User: What surface of the target, 2'-5' RNA ligase, does this minibinder cover?
Target sequence: MRTILLFLNNMFISEIEDIRQKHDPLFGLISPHITIVFPFESSISNDELKLHIINVSKPIQNIEIEFTNQITSEREYLFLRVEKGKEQIEELHNILYTGPLLQFLKEDIPYIPHVTVGRKESAELAAEVVKEIPSFHGKLNCVIDRISVERIGENGESIIEFEVPFLKS
Starting binder: MSLKDLSEEEREEFLENSMSMVEFMDYRGKALELKKFSPEEREEILKEVEELLKKYVPSIDFEEVKKLVKKML

A model of the two together, with the target as the first chain:
């Protein structure tokens, strides 16, 4: 099973990881990221997938993003939403779901760019935890410079199969 | 189902739940959660998810989703 991700690569990752260590069951399995193509099962080779990603990402420059400075909850999940650059991430999501990946597109699912920072046992617990997490004082921004393809390991760990850097920077 | 087919109240509820529905499509977290429960409890949790997805994402093939989650168990 493979997923296509945008990993965070900046100075504020340690602040996010401190929260994830307490609240995210995925802490230690995968680093902070934005999911851009949901997990899928297929016989598409890594070479075919890499060629598709290279072809659709050719016109795309590095994406400058800024998150909201406050963690929010929805149902059992804790989120950090993308505020600036979300339209560029949405465009990348849509163009990736073409060609060999078109068959996996779920048209009715709204795509909202975000980082998951936790999951609690209930919506009530998630809402309580959010009240105790202070807002970040600085700007939470980073530059997305590549697309990463993972395989999900038998223990849920992220195994990077390959990465495609943006050609225009 | 498009957002224009929903009442104003239903649309507000849908938008409030949208990120958790997107996160559900990342099966890894759900599979790790389900490993903590008995087979009967897993089916109850999956039934609740099915009802939610059918309400807000009627085009989804939940049997395919369930199959993918179970591959992670």
């Amino acid at each position: 099973m493979r997923t296509i991700l945008l990993f965070l690569n900046n100075m504020f990752i340690s602040e996010i990881e401190d929260i994830r260590q307490k609240h995210d069951p995925l802490f230690g399995l995968i680093s902070p990221h934005i999911t851009i193509v949901f997990p899928f099962e297929s016989s598409i080779s890594n070479d075919e997938l890499k060629l598709h990603i290279i072809n659709v990402s050719k016109p795309i420059q590095n994406i400058e993003i800024e998150f909201t400075n406050q963690i929010t909850s929805e149902r059992e999940y804790l989120f950090l939403r993308v505020e600036k650059g979300k339209e560029q991430i949405e465009e990348l999501h849509n163009i990736l779901y073409t060609g060999p990946l078109l068959q996996f597109l779920k048209e009715d699912i709204p795509y909202i760019p975000h980082v998951t920072v936790g999951r609690k046992e209930s919506a009530e617990l998630a809402a309580e935890v959010v009240k105790e997490i202070p807002s970040f004082h600085g700007k939470l921004n980073c530059v997305i410079d590549r697309i990463s393809v993972e395989r999900i390991g038998e223990n849920g760990e992220s195994i990077i199969e390959f990465e495609v850097p943006f050609l225009k920077s | 189902m498009s957002l224009k087919d929903l009442s104003e109240e239903e649309r507000e509820e849908f938008l409030e739940n949208s990120m958790s529905m997107v996160e559900f499509m990342d099966y890894r977290g759900k599979a790790l959660e389900l490993k903590k429960f008995s087979p009967e409890e897993r089916e109850e949790i999956l039934k609740e998810v099915e009802e939610l997805l059918k309400k807000y994402v009627p085009s989804i093939d939940f049997e395919e989703v369930k199959k993918l989650v179970k591959k992670m168990l």

Reply: It covers a stretch of loops and strands. Binder helix 1 lies along target residues Glu74 to Phe79, helix 2 reaches Leu26, Arg119 and Ile152, and helix 4 meets Met1 and Glu41. All structures and outcomes here are computed predictions, untested by experiment.

User: What does p.Glu13Arg/p.Lys30His do to the binder?

Reply: Predicted binding is much stronger, and this mutant becomes the baseline. In helix 2, Lys30's salt bridge to target Glu76 gives way to a His30 hydrogen bond with target Arg119. Position 13, in helix 1, has no steady contact either way. Binder Ser20 gains hydrogen bonds to target Arg75, while binder Asn17 loses its own. Neither change can be credited alone.

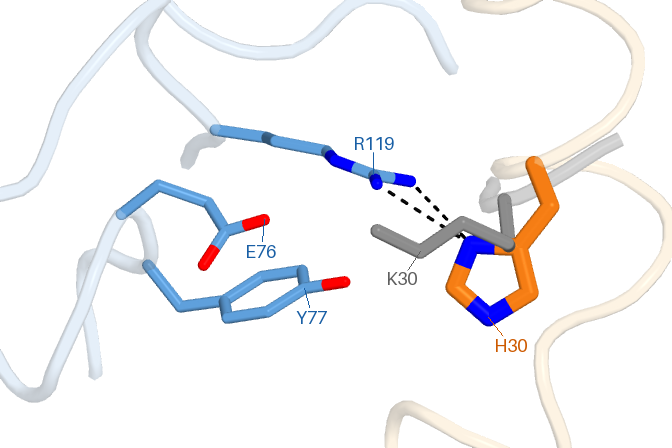
Binder p.Lys30His, with the old side chain gray, the new one orange, and target Glu76, Tyr77 and Arg119 blue. Here and below, any dashes link polar atoms that lie close in one sampled model; only those that persist from model to model count as bonds in the text.

User: And p.Gly29Phe, in helix 2?

Reply: It is predicted to diminish binding sharply. Gly29 hydrogen-bonds through its backbone to target Arg119, whereas the mutant has no reliable placement on the target. An aromatic ring may be too bulky for so close an approach.

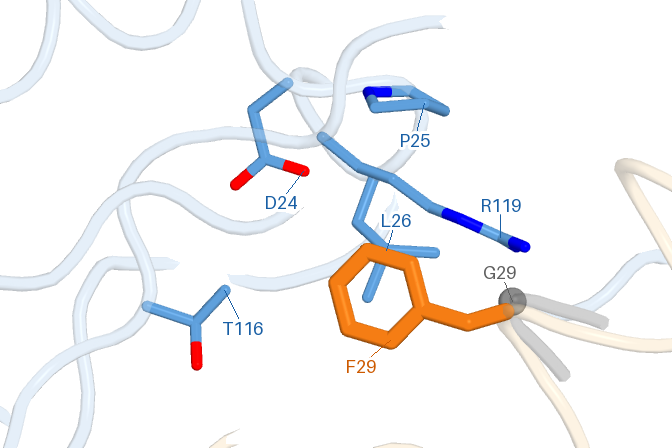
Binder p.Gly29Phe near target Leu26, Thr116 and Arg119.

User: How does p.Met19Gln fare?

Reply: The predicted effect is strongly negative. Met19, in helix 1, rests against target Phe79, Arg81, Ile112 and His114, and its backbone hydrogen-bonds to Glu74. With glutamine, the binder's position is uncertain. A polar amide probably suits this partly hydrophobic patch poorly.

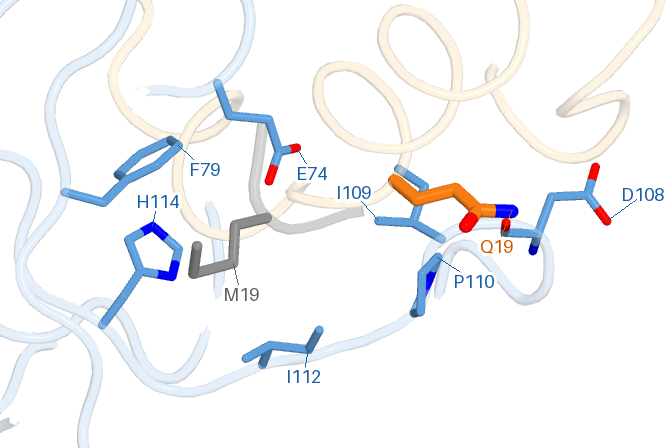
Binder p.Met19Gln, laid onto the baseline pose, with target Phe79, Ile112 and His114.

User: What about p.Ser20Tyr, next door?

Reply: It is expected to hurt badly. Ser20 hydrogen-bonds to target Glu74 and Arg75 and sits against Phe79; Tyr20 only leans on Arg75. Binder Met21 and Phe24 also lose touch with that arginine. Tyrosine keeps a hydroxyl, but likely holds it too far out to make the same bonds.

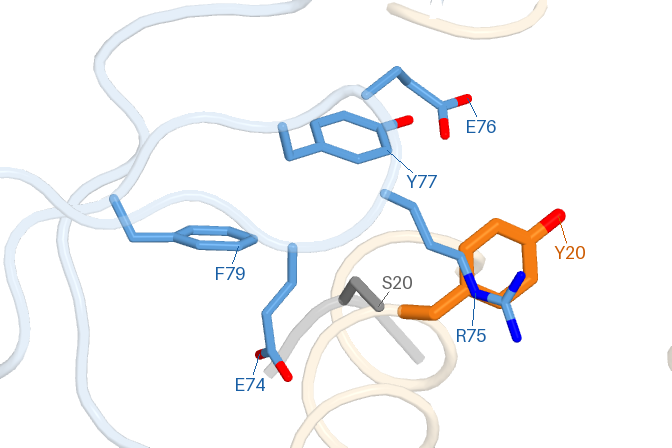
Binder p.Ser20Tyr beside target Glu74, Arg75 and Phe79.

User: What happens with p.Glu16Lys?

Reply: Predicted binding is weaker. Neither residue at this helix 1 position contacts the target steadily, yet binder Ser20 loses its side-chain hydrogen bond to target Glu74, and binder Met19 leaves target Arg81. Any effect of the charge reversal seems indirect.

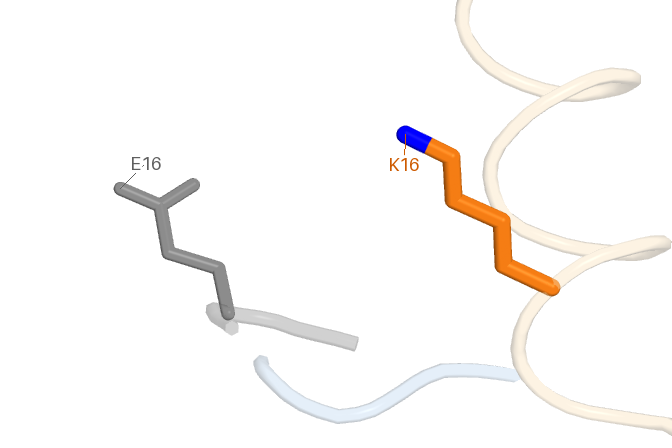
Binder p.Glu16Lys, with the old binder laid onto the new pose and no target residue close enough to draw.

User: And p.Glu16Asn?

Reply: This is predicted to diminish binding greatly. Although Glu16 has no steady target partner, the mutant cannot be placed with confidence. The contacts don't explain this; asparagine's low helix propensity might contribute.

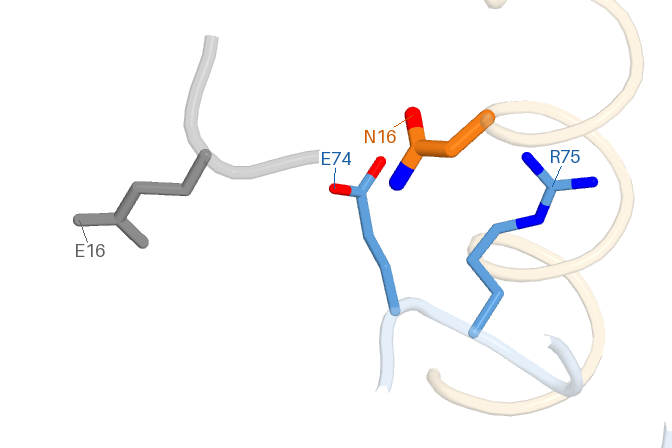
Binder p.Glu16Asn, laid onto the baseline pose, near target Glu74 and Arg75.

User: What comes of p.Glu23Asp/p.Arg28Lys?

Reply: Predicted binding is far weaker, with no dependable pose. Glu23, in helix 1, lies against target Tyr77 and Phe79 and hydrogen-bonds to Thr116. Arg28, in helix 2, packs against target Leu26, Ile30, Ile152 and Gly156, forms a salt bridge with Glu150, and hydrogen-bonds to the Gly156 backbone. Both changes keep the charge but shorten the side chain, so reach may matter, though either could be responsible.

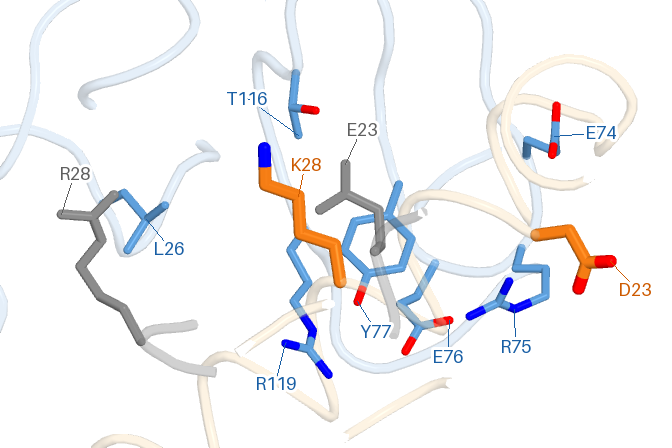
Binder p.Glu23Asp/p.Arg28Lys, laid onto the baseline pose, with target Leu26, Tyr77 and Thr116.

User: How about p.Glu33Ser?

Reply: The predicted effect is heavily negative. Glu33, in helix 2, lies against target Arg119, which Ser33 only grazes, and binder Met25 loses contact with target Ile109. A long, acidic side chain plausibly complements the arginine better than a short, neutral one.

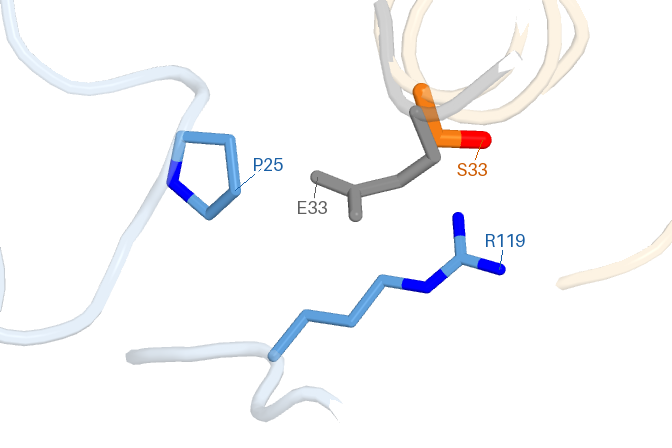
Binder p.Glu33Ser near target Pro25 and Arg119.

User: What does p.Leu3Lys/p.Ser20Ala do?

Reply: The pair is expected to hurt severely. Leu3, in the binder's opening loop, has no steady target contact, while Ser20 hydrogen-bonds to target Glu74 and Arg75. The mutant has no convincing pose. Losing the serine hydroxyl is a possible cause, but the two changes can't be separated.

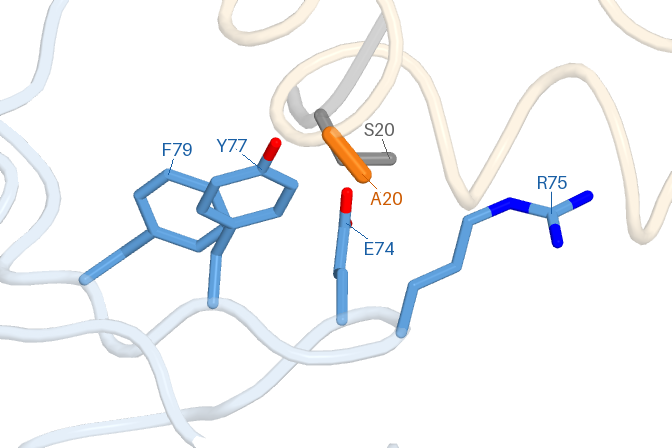
Binder p.Ser20Ala with target Glu74, Arg75, Tyr77 and Phe79.

User: And p.Asn17Lys, in helix 1?

Reply: Predicted binding is much weaker. Asn17 just brushes target Glu74, and Lys17 brushes Ile112 instead. Binder Ser20 loses hydrogen bonds to target Glu74 and Arg75, suggesting that the long, charged side chain unsettles the neighboring polar contacts.

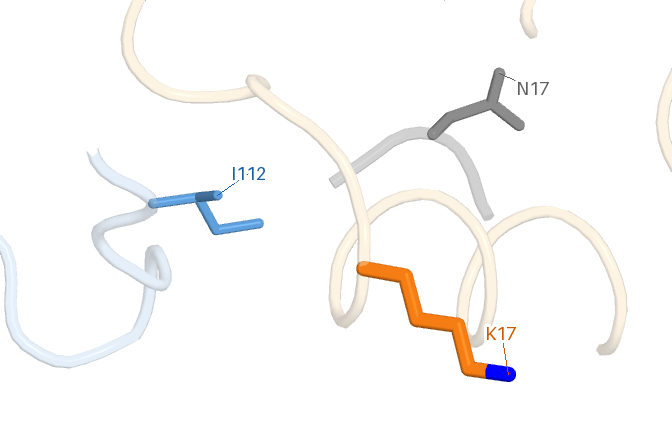
Binder p.Asn17Lys near target Ile112, with the old binder laid onto the new pose.

User: What is the result of p.Arg28Tyr?

Reply: It is predicted to diminish binding drastically. Arg28 combines hydrophobic packing with a salt bridge to target Glu150, and with tyrosine no trustworthy pose emerges. A rigid, neutral ring presumably cannot do both jobs.

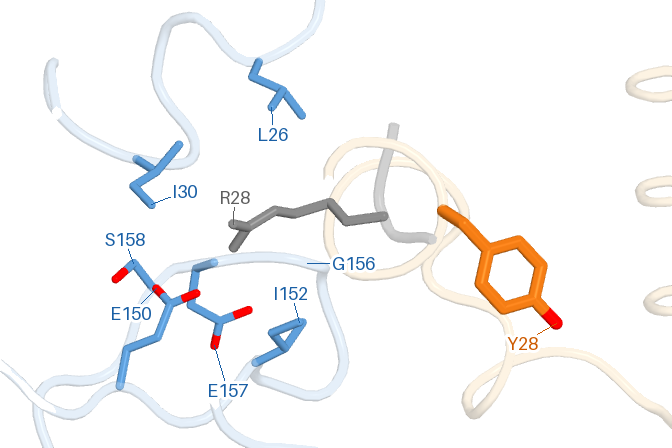
Binder p.Arg28Tyr among target Leu26, Ile30, Glu150 and Ile152.

User: How does p.Leu3Ile turn out?

Reply: Its predicted effect is strongly negative. Neither side chain touches the target steadily. Elsewhere, binder Ser20 loses its backbone hydrogen bond to target Arg75, while binder Glu23 gains a bond to target His114. These shifts don't explain so large a drop, but they come from position 3 alone, so the earlier double mutant can't simply be blamed on Ala20.

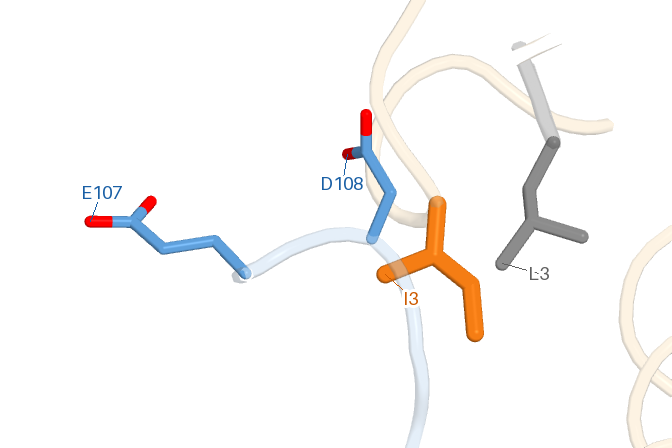
Binder p.Leu3Ile near target Glu107 and Asp108.

User: What about p.Met25Gln, in the loop between helices 1 and 2?

Reply: It is predicted to boost binding, and it joins the baseline. Met25 touches target Phe38 and Ile109; Gln25 keeps only Phe38, and the binder shifts. Binder Asn17 now packs against target Glu76, Ser20 hydrogen-bonds to that glutamate, and binder Glu23 forms a salt bridge with target Arg75. Binder Met19 leaves target Glu74, Phe79 and Arg81. The gain probably comes from this rearrangement more than from the glutamine's own contact.

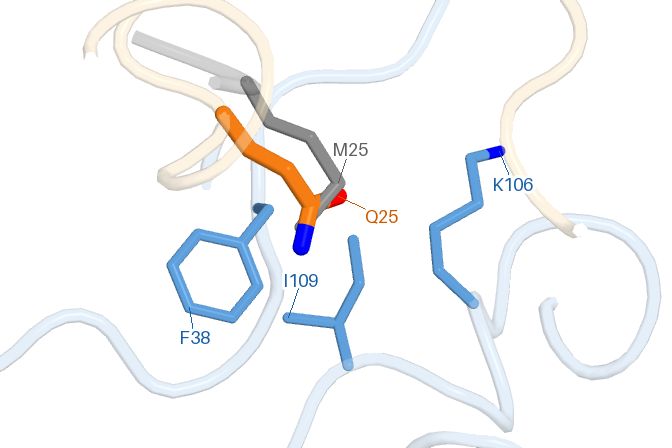
Binder p.Met25Gln with target Phe38, Lys106 and Ile109.

User: And p.Gly29Ser?

Reply: Predicted binding is about the same, so the baseline keeps glycine. In the shifted pose, either residue only skims target Leu26 and Arg119. Small gains elsewhere, such as binder Leu32 against target Gly156, make no clear difference. Serine seems small enough to fit, although the phenylalanine result comes from the earlier baseline.

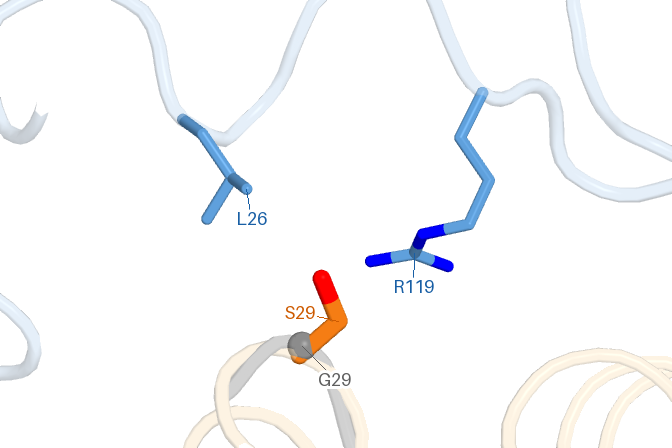
Binder p.Gly29Ser beside target Leu26 and Arg119.

User: What does p.Arg28Asn do?

Reply: It is expected to hurt a great deal. Asn28 hardly reaches target Leu26, Ile152 and Gly156, and arginine's salt bridge to Glu150 and hydrogen bond to Gly156 are gone. Together with the tyrosine result, this suggests that the site wants a long, flexible chain with a positive tip.

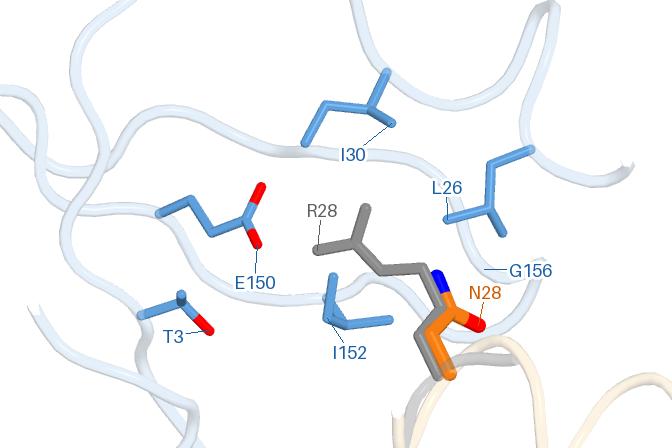
Binder p.Arg28Asn among target Leu26, Glu150, Ile152 and Gly156.

User: How about p.Arg13Lys?

Reply: The predicted effect is roughly neutral, and arginine stays. Arg13 makes glancing contact with target Glu121 and Ser122, while Lys13 settles against Ser122. This peripheral spot appears to accept either basic residue.

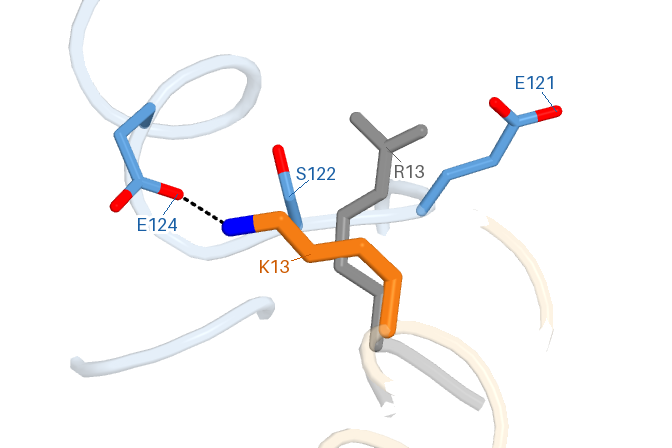
Binder p.Arg13Lys near target Glu121, Ser122 and Glu124.

User: And p.Phe24Ala, in helix 1?

Reply: Predicted binding is weaker. Phe24 spreads across target Glu74, Arg75, Tyr77 and Phe79, whereas Ala24 reaches only Tyr77. A methyl group likely leaves exposed much of the surface that the ring buries.

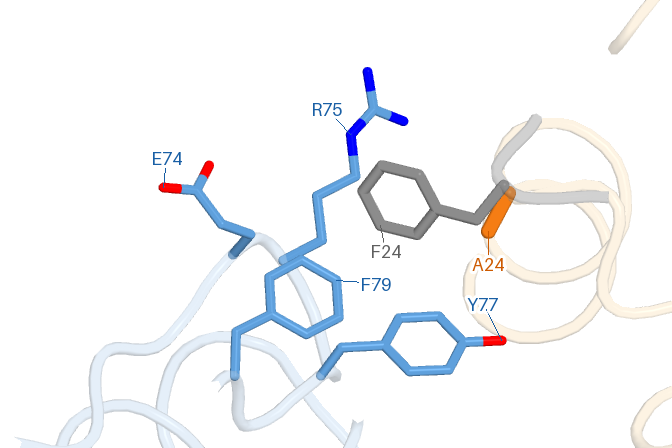
Binder p.Phe24Ala with target Glu74, Arg75, Tyr77 and Phe79.

User: What happens with p.Met72Leu, in helix 4?

Reply: It is expected to help, and the baseline takes it up. Both side chains pack against target Met1 and Ile152, and binder Ser20 gains contact with target Arg75. The less flexible leucine may fit this hydrophobic spot better, though its unchanged partners leave the reason open.

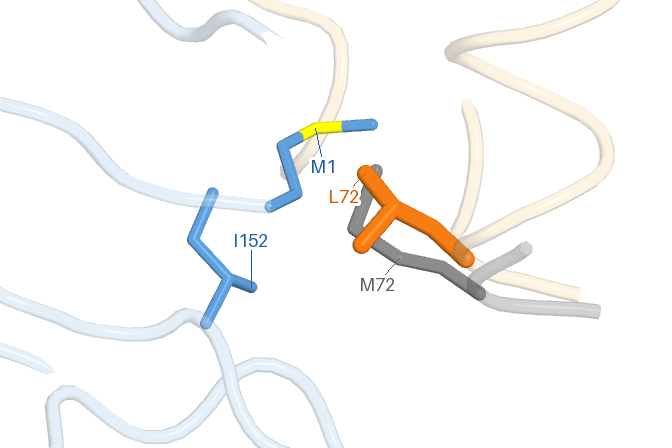
Binder p.Met72Leu against target Met1 and Ile152.

User: Which design comes out best overall?

Reply: The one carrying p.Glu13Arg/p.Met25Gln/p.Lys30His/p.Met72Leu. Its predicted binding is far stronger than the starting binder's, and its interface is modelled with confidence.
Final binder: MSLKDLSEEERERFLENSMSMVEFQDYRGHALELKKFSPEEREEILKEVEELLKKYVPSIDFEEVKKLVKKLL

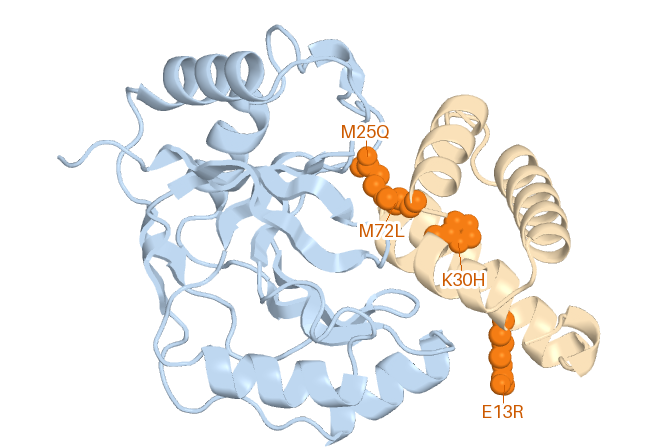
The final complex, with the target pale blue, the binder pale orange, and side chains that differ from the start as orange spheres.

User: So what does this target want from a binder?

Reply: The predictions favor arginine at binder position 28, laid across target Leu26, Ile30 and Ile152 with its charge at Glu150. They also favor an acidic Glu33 facing target Arg119, and leucine at 72 against target Met1 and Ile152.

Along target Glu74 to Tyr77, they favor a small hydrogen-bonding Ser20 and a broad aromatic Phe24, supported by Asn17 and Glu23. Glutamine at 25 accompanies the pose in which those polar residues engage target Arg75 and Glu76. Arg13 and His30 are favored as a pair, although neither holds a steady contact in the final model.

The predictions argue against bulk at binder positions 20 and 29, lysine at 17, trimming side chains 24, 28 or 33, tyrosine at 28 and, at least in the earlier pose, glutamine at 19. They also favor keeping Leu3 and Glu16, where changes are predicted to diminish binding even though neither residue steadily touches the target.